A minibinder against the mitochondrial protease ATP23

The starting design was a 67-residue minibinder that laid two helices, a short strand and a trailing loop against the mitochondrial inner membrane protease ATP23 from Oomycota. All structures here came from a model, and all effects on binding were predicted from them, not measured.

The target sequence, possibly one domain of the protein: MNLPECDNAIQEALTRERPKKLVHLINRFLQKNAKAKQSLDFVCLMCQEEGPEGKARAFFSAPPPTIVFCANRLHSAREVEETMMHELIHAYDFVVRTMDITNPSILACSEIRAARESECYQKAFALQKLLPESKLLKTMSEWKNKRCVRRHAIRSTQSMFPDEAVDDVDKMLEMCYSDQAPFDKSDP

The starting binder: MRPRFFDRAFFEAFLDIIERSIEYLPERSDDPGYRRQLRKLRRFRDRLLRFAREPFPPYFFVDPPDD

Computed backbone of the complex, before any changes:
Amino acid sequence: MNLPECDNAIQEALTRERPKKLVHLINRFLQKNAKAKQSLDFVCLMCQEEGPEGKARAFFSAPPPTIVFCANRLHSAREVEETMMHELIHAYDFVVRTMDITNPSILACSEIRAARESECYQKAFALQKLLPESKLLKTMSEWKNKRCVRRHAIRSTQSMFPDEAVDDVDKMLEMCYSDQAPFDKSDP
Amino acid sequence: MRPRFFDRAFFEAFLDIIERSIEYLPERSDDPGYRRQLRKLRRFRDRLLRFAREPFPPYFFVDPPDD
């Protein structure tokens, strides 16, 4: 998409409940703790392989806290919203949870959480929705979703740590897949 | 293996890509979306230039494409 289309897709995605919640929580934290009153920013760019973005569709950069979208690699508003959710989880983990995502295991954890909330969000549960009381379908859907998350998290982590990615994702998978923050049921 | 987060050469290449993206956008475009994007890119470049004076460049957390 071109730069105006990318910007319009961002604005549309920011009207959605899950992106709004993450943005609100990140900005609340930045306003409380930032010496210079920062807010999370969103930018569209014509990306090139020579830069830090490589072949990525988007990335999170800080400081300053910014999510950058590669407009020339994004094709729909749906893809922008999915990609936004992925990067918002990284921003939440880095800004609010102060996770050191330069450590391979900690990055793997953030990639697991990001994939669960974006690329793999609700993809494996179609049959369970038809038979909600079936324990078998629930177990199969959770297993399928976890496999989706594992596959995507390995690919994402490999872009930074190609030698450590499989081991670190497998080590972190159970703990980080179950860590649903900030979408915990106990949250208002 | 070296994290990209601490590579000054990649940070400076990224600034060049932002500058080229700014030159791609005509300042006199009648499309308000182009004008808004031009303002955002200039602001982002200016913020990054302030951090280029720091000992460490900004962190870049990059996810690969699916394909």
């Amino acid at each position: 998409m071109n730069l105006p289309e990318c910007d319009n897709a961002i604005q549309e995605a920011l009207t959605r409940e899950r992106p709004k919640k993450l943005v609100h929580l990140i900005n609340r934290f930045l306003q409380k703790n930032a010496k210079a009153k920062q807010s999370l920013d969103f930018v569209c760019l014509m990306c090139q392989e020579e830069g830090p973005e490589g072949k990525a569709r988007a990335f999170f950069s800080a400081p300053p806290p910014t999510i950058v979208f590669c407009a020339n690699r994004l094709h729909s508003a749906r893809e922008v919203e999915e990609t936004m959710m992925h990067e918002l989880i990284h921003a939440y983990d880095f800004v609010v949870r102060t996770m050191d995502i330069t450590n391979p295991s900690i990055l793997a954890c953030s990639e697991i959480r990001a994939a669960r909330e974006s690329e793999c969000y609700q993809k494996a549960f179609a049959l369970q929705k038809l038979l909600p009381e079936s324990k078998l379908l629930k177990t199969m859907s959770e297993w399928k979703n976890k496999r989706c998350v594992r596959r995507h998290a390995i690919r994402s982590t490999q872009s930074m740590f190609p030698d450590e990615a499989v081991d670190d994702v497998d080590k972190m998978l159970e703990m980080c897949y179950s860590d649903q923050a900030p979408f915990d049921k106990s949250d208002p | 293996m070296r994290p990209r987060f601490f590579d000054r050469a990649f940070f400076e290449a990224f600034l060049d890509i932002i500058e080229r993206s700014i030159e791609y956008l005509p300042e006199r475009s009648d499309d308000p979306g182009y004008r808004r994007q031009l303002r955002k890119l200039r602001r982002f470049r200016d913020r990054l230039l302030r951090f280029a004076r720091e000992p460490f460049p900004p962190y870049f957390f990059v996810d690969p494409p699916d394909d």

In the binder's first helix, F14, I17 and I18 gathered around target L45. The second helix ran from target L3, P4 and D7 to a patch of target V43, T66 and V68, where binder F44 sat. Binder Y59 and F61 paired their backbones with target A62 and F60, extending a sheet, and the tail placed binder D63 against target H86 and H90. Each round altered the best binder so far, which I call the template.

Round 1 tried I17V+F44Y. I17 had rested on target L45 and Q48, and F44 on the patch around target V43. By the model's reckoning, the variant was a far stronger binder than the starting design, and it became the template. V17 traded target L45 for P52, while Y44 kept its patch and also reached target P64. Tyrosine may suit a partly exposed surface by keeping the ring and adding a polar tip, though either change could have supplied the gain.

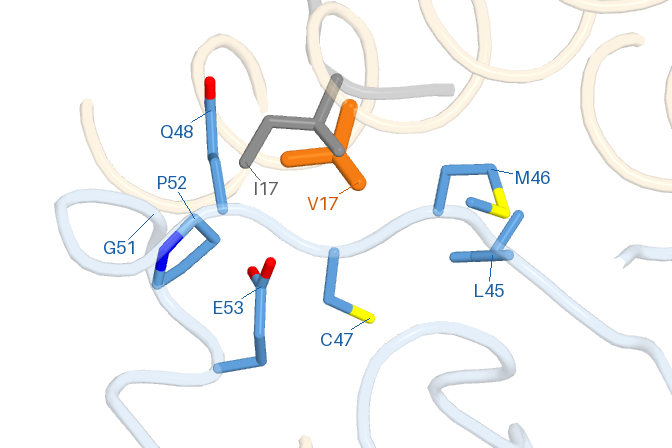
I17V near target L45, Q48 and P52, with the old side chain gray, the new one orange and target residues blue. Throughout, dashed lines are the polar contacts of just the one model drawn; a bond that most other predictions lack is treated as absent in the text.

Round 2 was R47K+L48A in the second helix. R47 had formed a salt bridge with target D41 and leaned on target P64, while L48 only grazed target P63 and P64. In this binder, the pair was predicted to reduce binding sharply. K47 kept both partners, but the binder shifted and Y44 lost target V43. Perhaps the leucine had supported the binder's own fold.

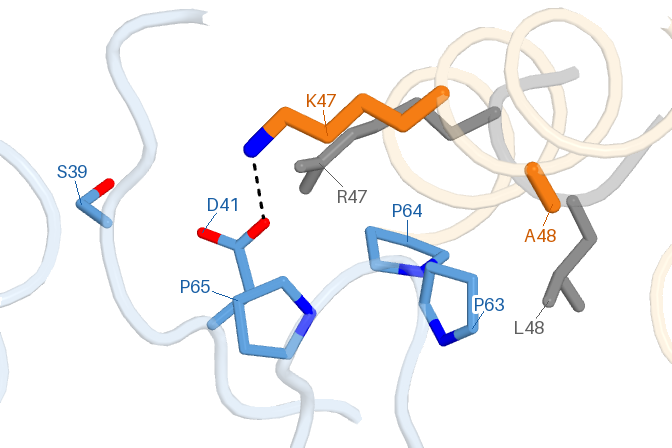
R47K+L48A beside target D41, P63 and P64.

Round 3 brought Q37L+Y59S. Q37 had touched target L3 and hydrogen-bonded to target D7; Y59, besides pairing its backbone, had lain against target P63 and F94. Basically, the changes pushed predicted binding downward. L37 stayed in contact without the hydrogen bond, while S59 gave up its sheet pairing for a backbone bond to target K35 as the binder moved. The tyrosine ring may have helped hold the strand in register.

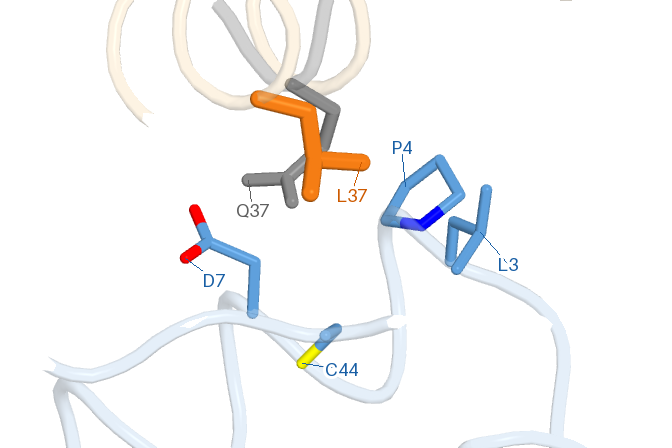
Q37L among target L3, P4, D7 and C44.

Round 4 combined S21N+R47Q. S21, in the first helix, had touched target L45 and bonded to the backbone of target M46, and R47 still bridged to target D41. It would seem that the pair left computed affinity higher, and both changes were carried forward. N21 kept the hydrogen bond and added packing against target M46, so the larger amide may have filled the site better. Q47 retained only target P64, suggesting that the salt bridge was dispensable.

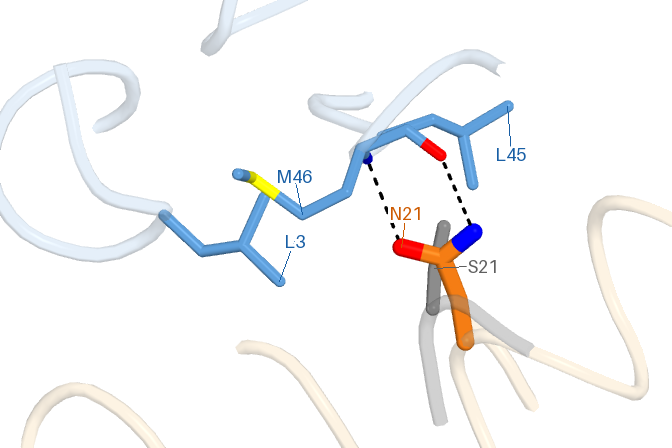
S21N with target L3, L45 and M46.

Round 5 tested F14Y+N21L. F14 had nestled among target L45, F59 and V68, and N21 against target L45 and M46. As for this pair, the binder ended up binding far worse in the model. Y14 exchanged target V68 for P52, L21 touched only target L3, and binder I18 and L41 came off target L45. Leucine's side chain cannot hydrogen-bond, and a hydroxyl is costly to bury among nonpolar groups, so either could have loosened the cluster.

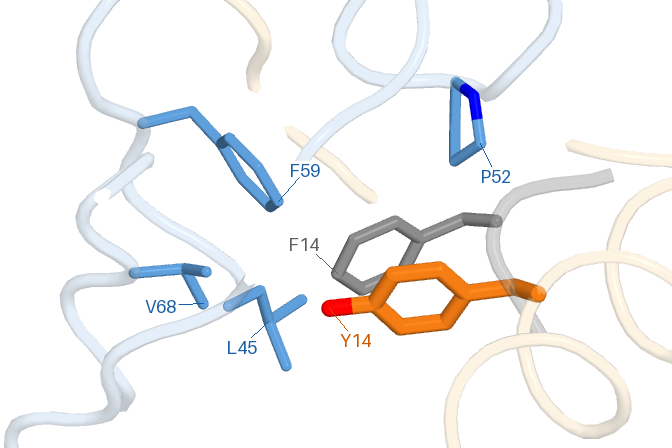
F14Y amid target L45, P52, F59 and V68.

Round 6 introduced N21W+Y44V, replacing the amide bonded to target M46 and the ring covering target V43, P64, T66 and V68. The model rated this variant a far weaker binder than the template. It could not be placed reliably, so there were no new contacts to read. Tryptophan may have been too bulky for its site, or valine too short to span the patch.

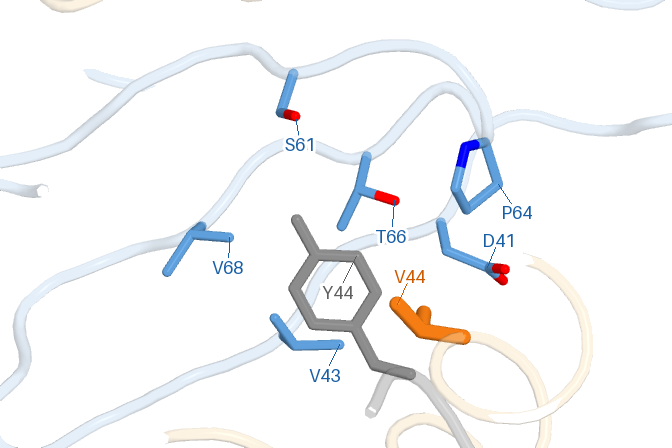
Y44V with target V43, P64, T66 and V68.

Round 7 made F6Y+Y34E. F6, in the opening loop, had no lasting partner in the template, and Y34, in the second helix, lay on target L3 and P4. In this binder, the changes did not appreciably alter predicted binding, and the template stayed. Y6 remained free and E34 still met target P4, so a ring at binder position 34 appeared unnecessary.

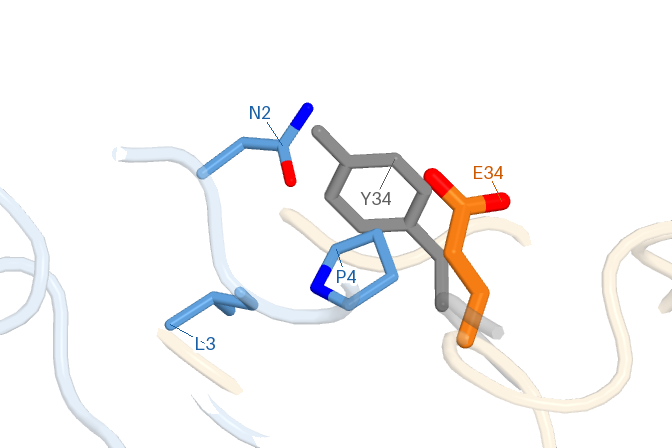
Y34E next to target N2, L3 and P4.

Round 8 paired F10M+Y44R. F10, in the first helix, had rested on target P52, and Y44 on the patch around target V43. Basically, the pair drove modelled binding steeply downward. No trustworthy arrangement of the complex emerged. A flexible, charged arginine would plausibly be a poor cover for that mostly nonpolar surface, although this round alone could not separate the changes.

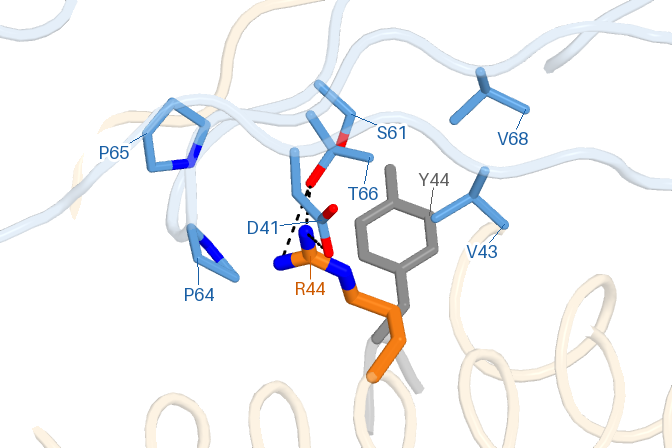
Y44R with target D41, V43, P64, T66 and V68.

Round 9 tried F6R+G33K. F6 had no settled contact, and G33, in the second helix, only brushed target P4. It would seem that these changes left predicted affinity higher, and the variant became the template. K33 now lay against target P4, R6 stayed free, and neighbouring binder F5 moved from target I101 to F161. Replacing glycine may have steadied the helix while adding contact, and arginine may suit an exposed loop, but the credit could not be divided.

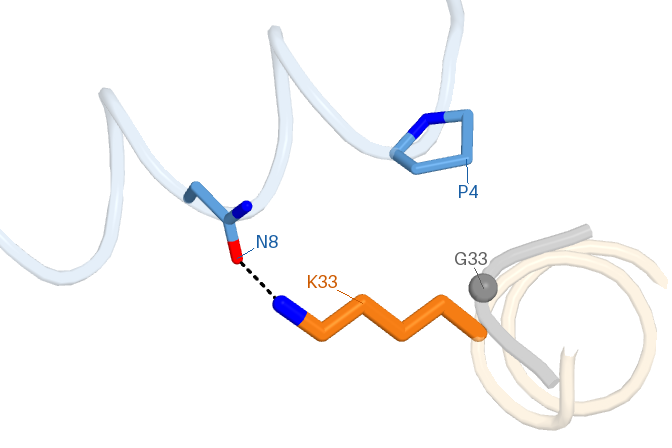
G33K near target P4 and N8.

Round 10 was R36A+P58N. R36 had formed a salt bridge with target D7, and P58, just before the strand, had sat on target P63. With these changes, the binder was predicted to end up binding worse. A36 lost steady contact, N58 hardly reached the target, and binder Y59 lost its backbone bond to target S61. The lost charge could have mattered, as could the rigidity that proline gave the entry to the strand.

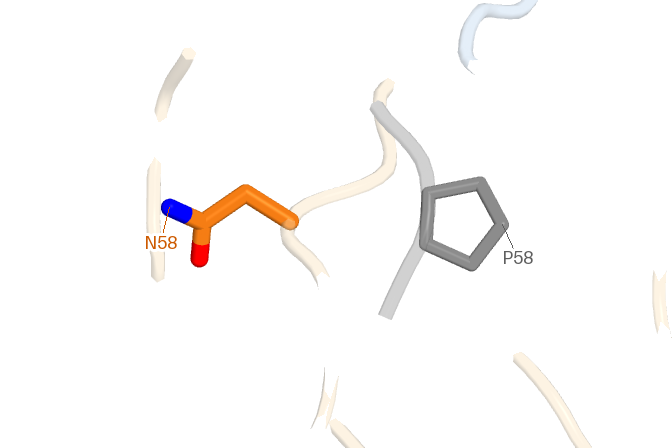
P58N, with the old binder laid onto the new pose and no target residue near enough to draw.

Round 11 tested L25R+F61Q. L25, between the helices, had touched target L3, while F61 had packed against target F60, F94 and I101. By the model's reckoning, this was a much weaker binder than the template. Q61 kept its backbone pairing and touched target H90 and I101, but no longer packed on either phenylalanine. R25 added a bond to the backbone of target C44, while binder K40 lost its bridge to target D7. I suspect the missing aromatic packing, though the disturbed second helix may have contributed.

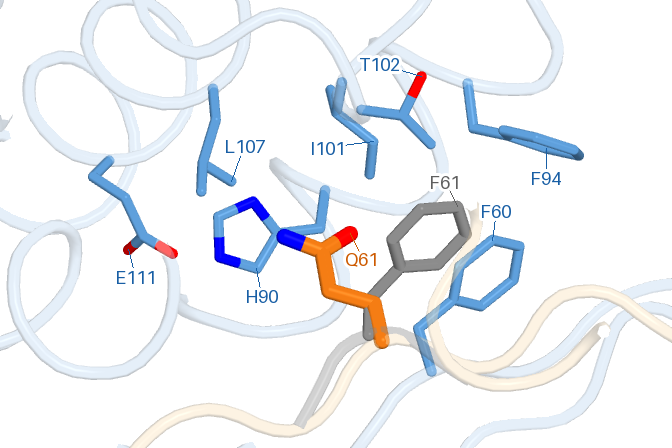
F61Q among target F60, H90, F94 and I101.

Round 12 made M1P+R20E. M1 had no stable contact, and R20, in the first helix, had touched and hydrogen-bonded to target Q48. In this binder, the pair made no real difference to computed binding and was not kept. P1 stayed free and E20 still bonded to target Q48. A glutamine amide can both donate and accept hydrogen bonds, which probably let it partner either charge.

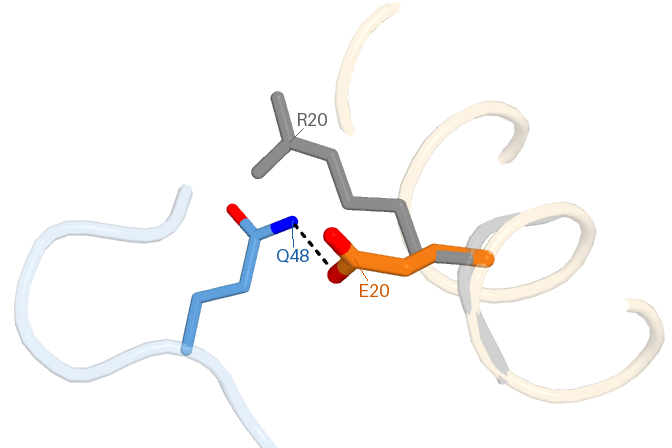
R20E beside target Q48.

Round 13 brought F14L+F60L. Binder F14 had contacted target L45, F59 and V68, and binder F60, in the strand, target F59 and S61. Basically, the two leucines pushed predicted binding down. The binder shifted, L14 kept only target F59, and L60 scarcely met the target. Since leucine is also hydrophobic, the reach or flatness of a ring probably mattered at one or both sites.

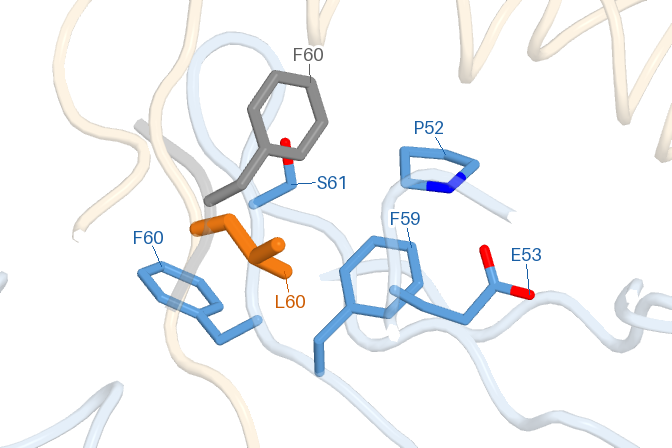
Binder change F60L facing target F59, F60 and S61.

Round 14 combined F61P+D63F. F61 had supplied sheet pairing and aromatic packing; D63 had bonded to target H86 and H90, close to the like charges of target E87 and E111. It would seem that the pair left modelled affinity lower. Both new residues made only glancing contact, and backbone pairing vanished at binder positions 59 and 61. Proline lacks the amide hydrogen a sheet uses, which likely outweighed any relief from removing the acid.

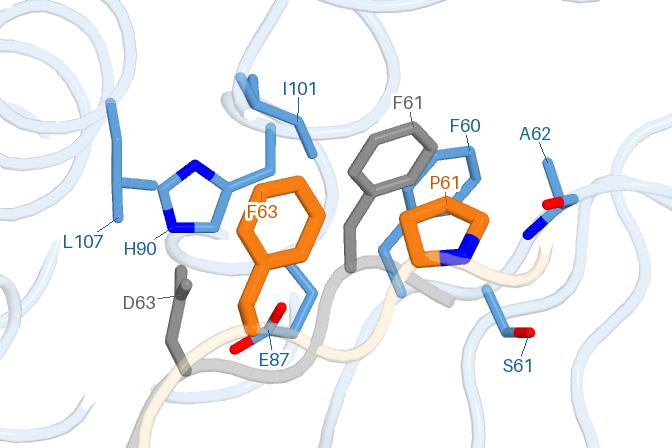
F61P+D63F near target F60, A62, E87 and H90, with the old binder laid onto the new pose.

Round 15 tried F10M+D66N. F10 had touched target P52 and E53, and D66, in the tail, had bridged to target R155. As for these changes, the binder was expected to bind about as well as before, and the template stood. M10 kept target P52, while N66 barely reached target R155. The tolerance of methionine here pointed to Y44R as the likelier cause of the loss in round 8.

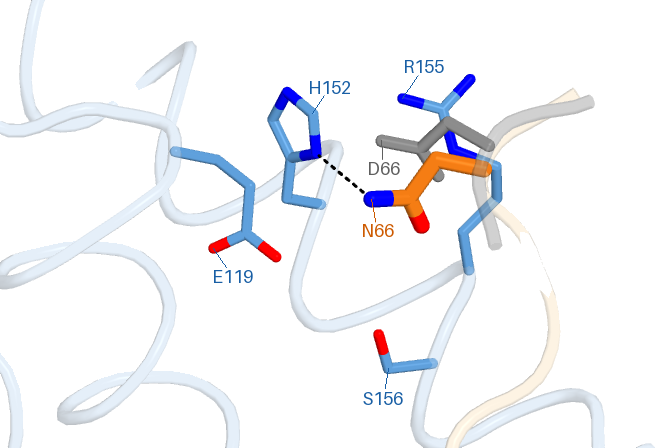
D66N near target H152, R155 and S156.

Round 16 was Y34R+F60Y. Y34 had rested on target P4, and binder F60 on target F59 and S61. The model judged the variant a weaker binder than the template. Both new residues kept those partners, so their own contacts did not explain the result. The cost may have been indirect, since binder K33 lost target P4 and binder Q37 lost target D7.

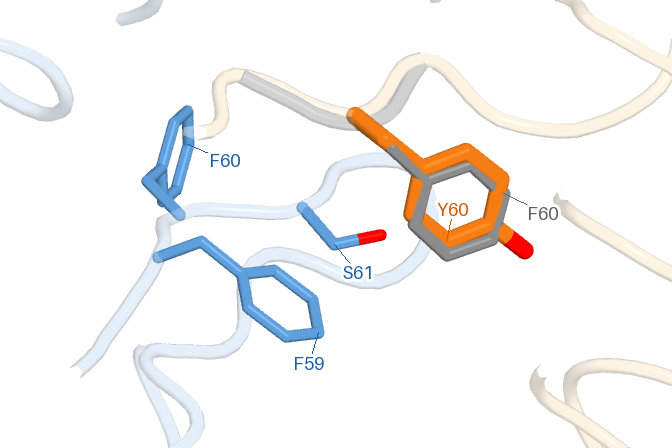
Binder change F60Y alongside target F59, F60 and S61.

Round 17 tested L25A+R36L, replacing the leucine on target L3 and the arginine bridged to target D7. In this binder, the pair left predicted binding about the same and was not adopted. A25 had no steady contact and L36 only skimmed target D7, while binder Y34 picked up target N2 and L3. The salt bridge thus seemed expendable, making P58N the stronger suspect in round 10.

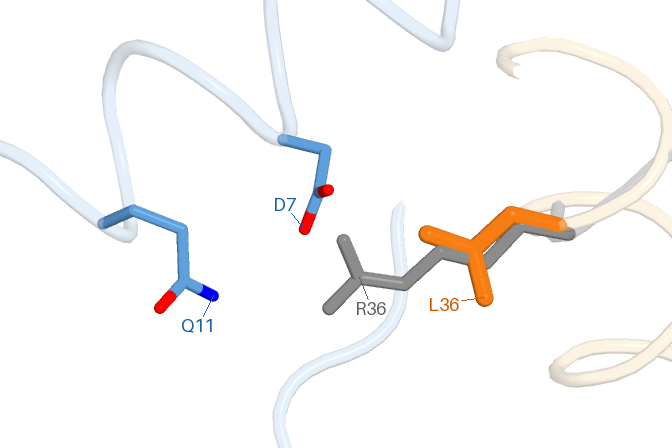
R36L beside target D7 and Q11.

The best design overall was the template from round 9, carrying F6R+I17V+S21N+G33K+F44Y+R47Q. Its interface was modelled with confidence, and it was predicted to bind far better than the start.

Its sequence: MRPRFRDRAFFEAFLDVIERNIEYLPERSDDPKYRRQLRKLRRYRDQLLRFAREPFPPYFFVDPPDD

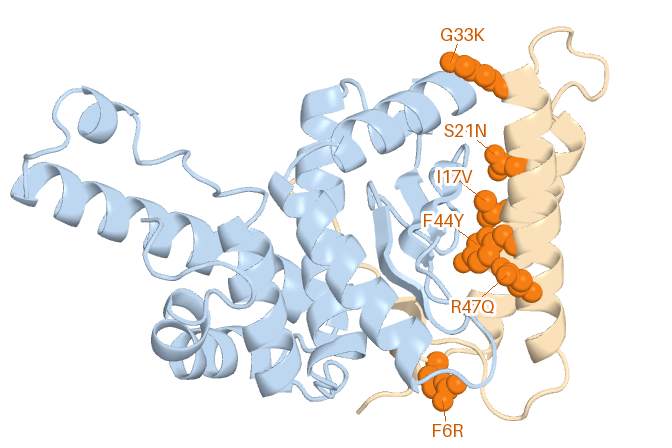
The whole final complex, with the target pale blue, the binder pale orange and side chains that differ from the start as orange spheres.

For this target, the predictions favored aromatic side chains on the nonpolar patches and an intact paired strand. On the binder's helices, that meant phenylalanine at 14 against target L45, F59 and V68, and tyrosine at 44 across target V43, P64, T66 and V68. Along its strand, it meant Y59, F60 and F61, led in by P58. They also favored a compact polar residue at binder position 21, able to bond to the backbone of target M46. Binder R6, V17, K33 and Q47 all arrived in improved variants, but changes always came in pairs, so individual contributions remain inferences.

The predictions were tolerant of the substitutions at binder positions 1, 20 and 66, and the salt bridges from positions 36, 47 and 66 appeared optional. They went against variants that shrank the main rings or made them charged, added a hydroxyl at binder position 14 or 60, put a bulky hydrophobe at 21, or placed serine, glutamine or proline in the strand.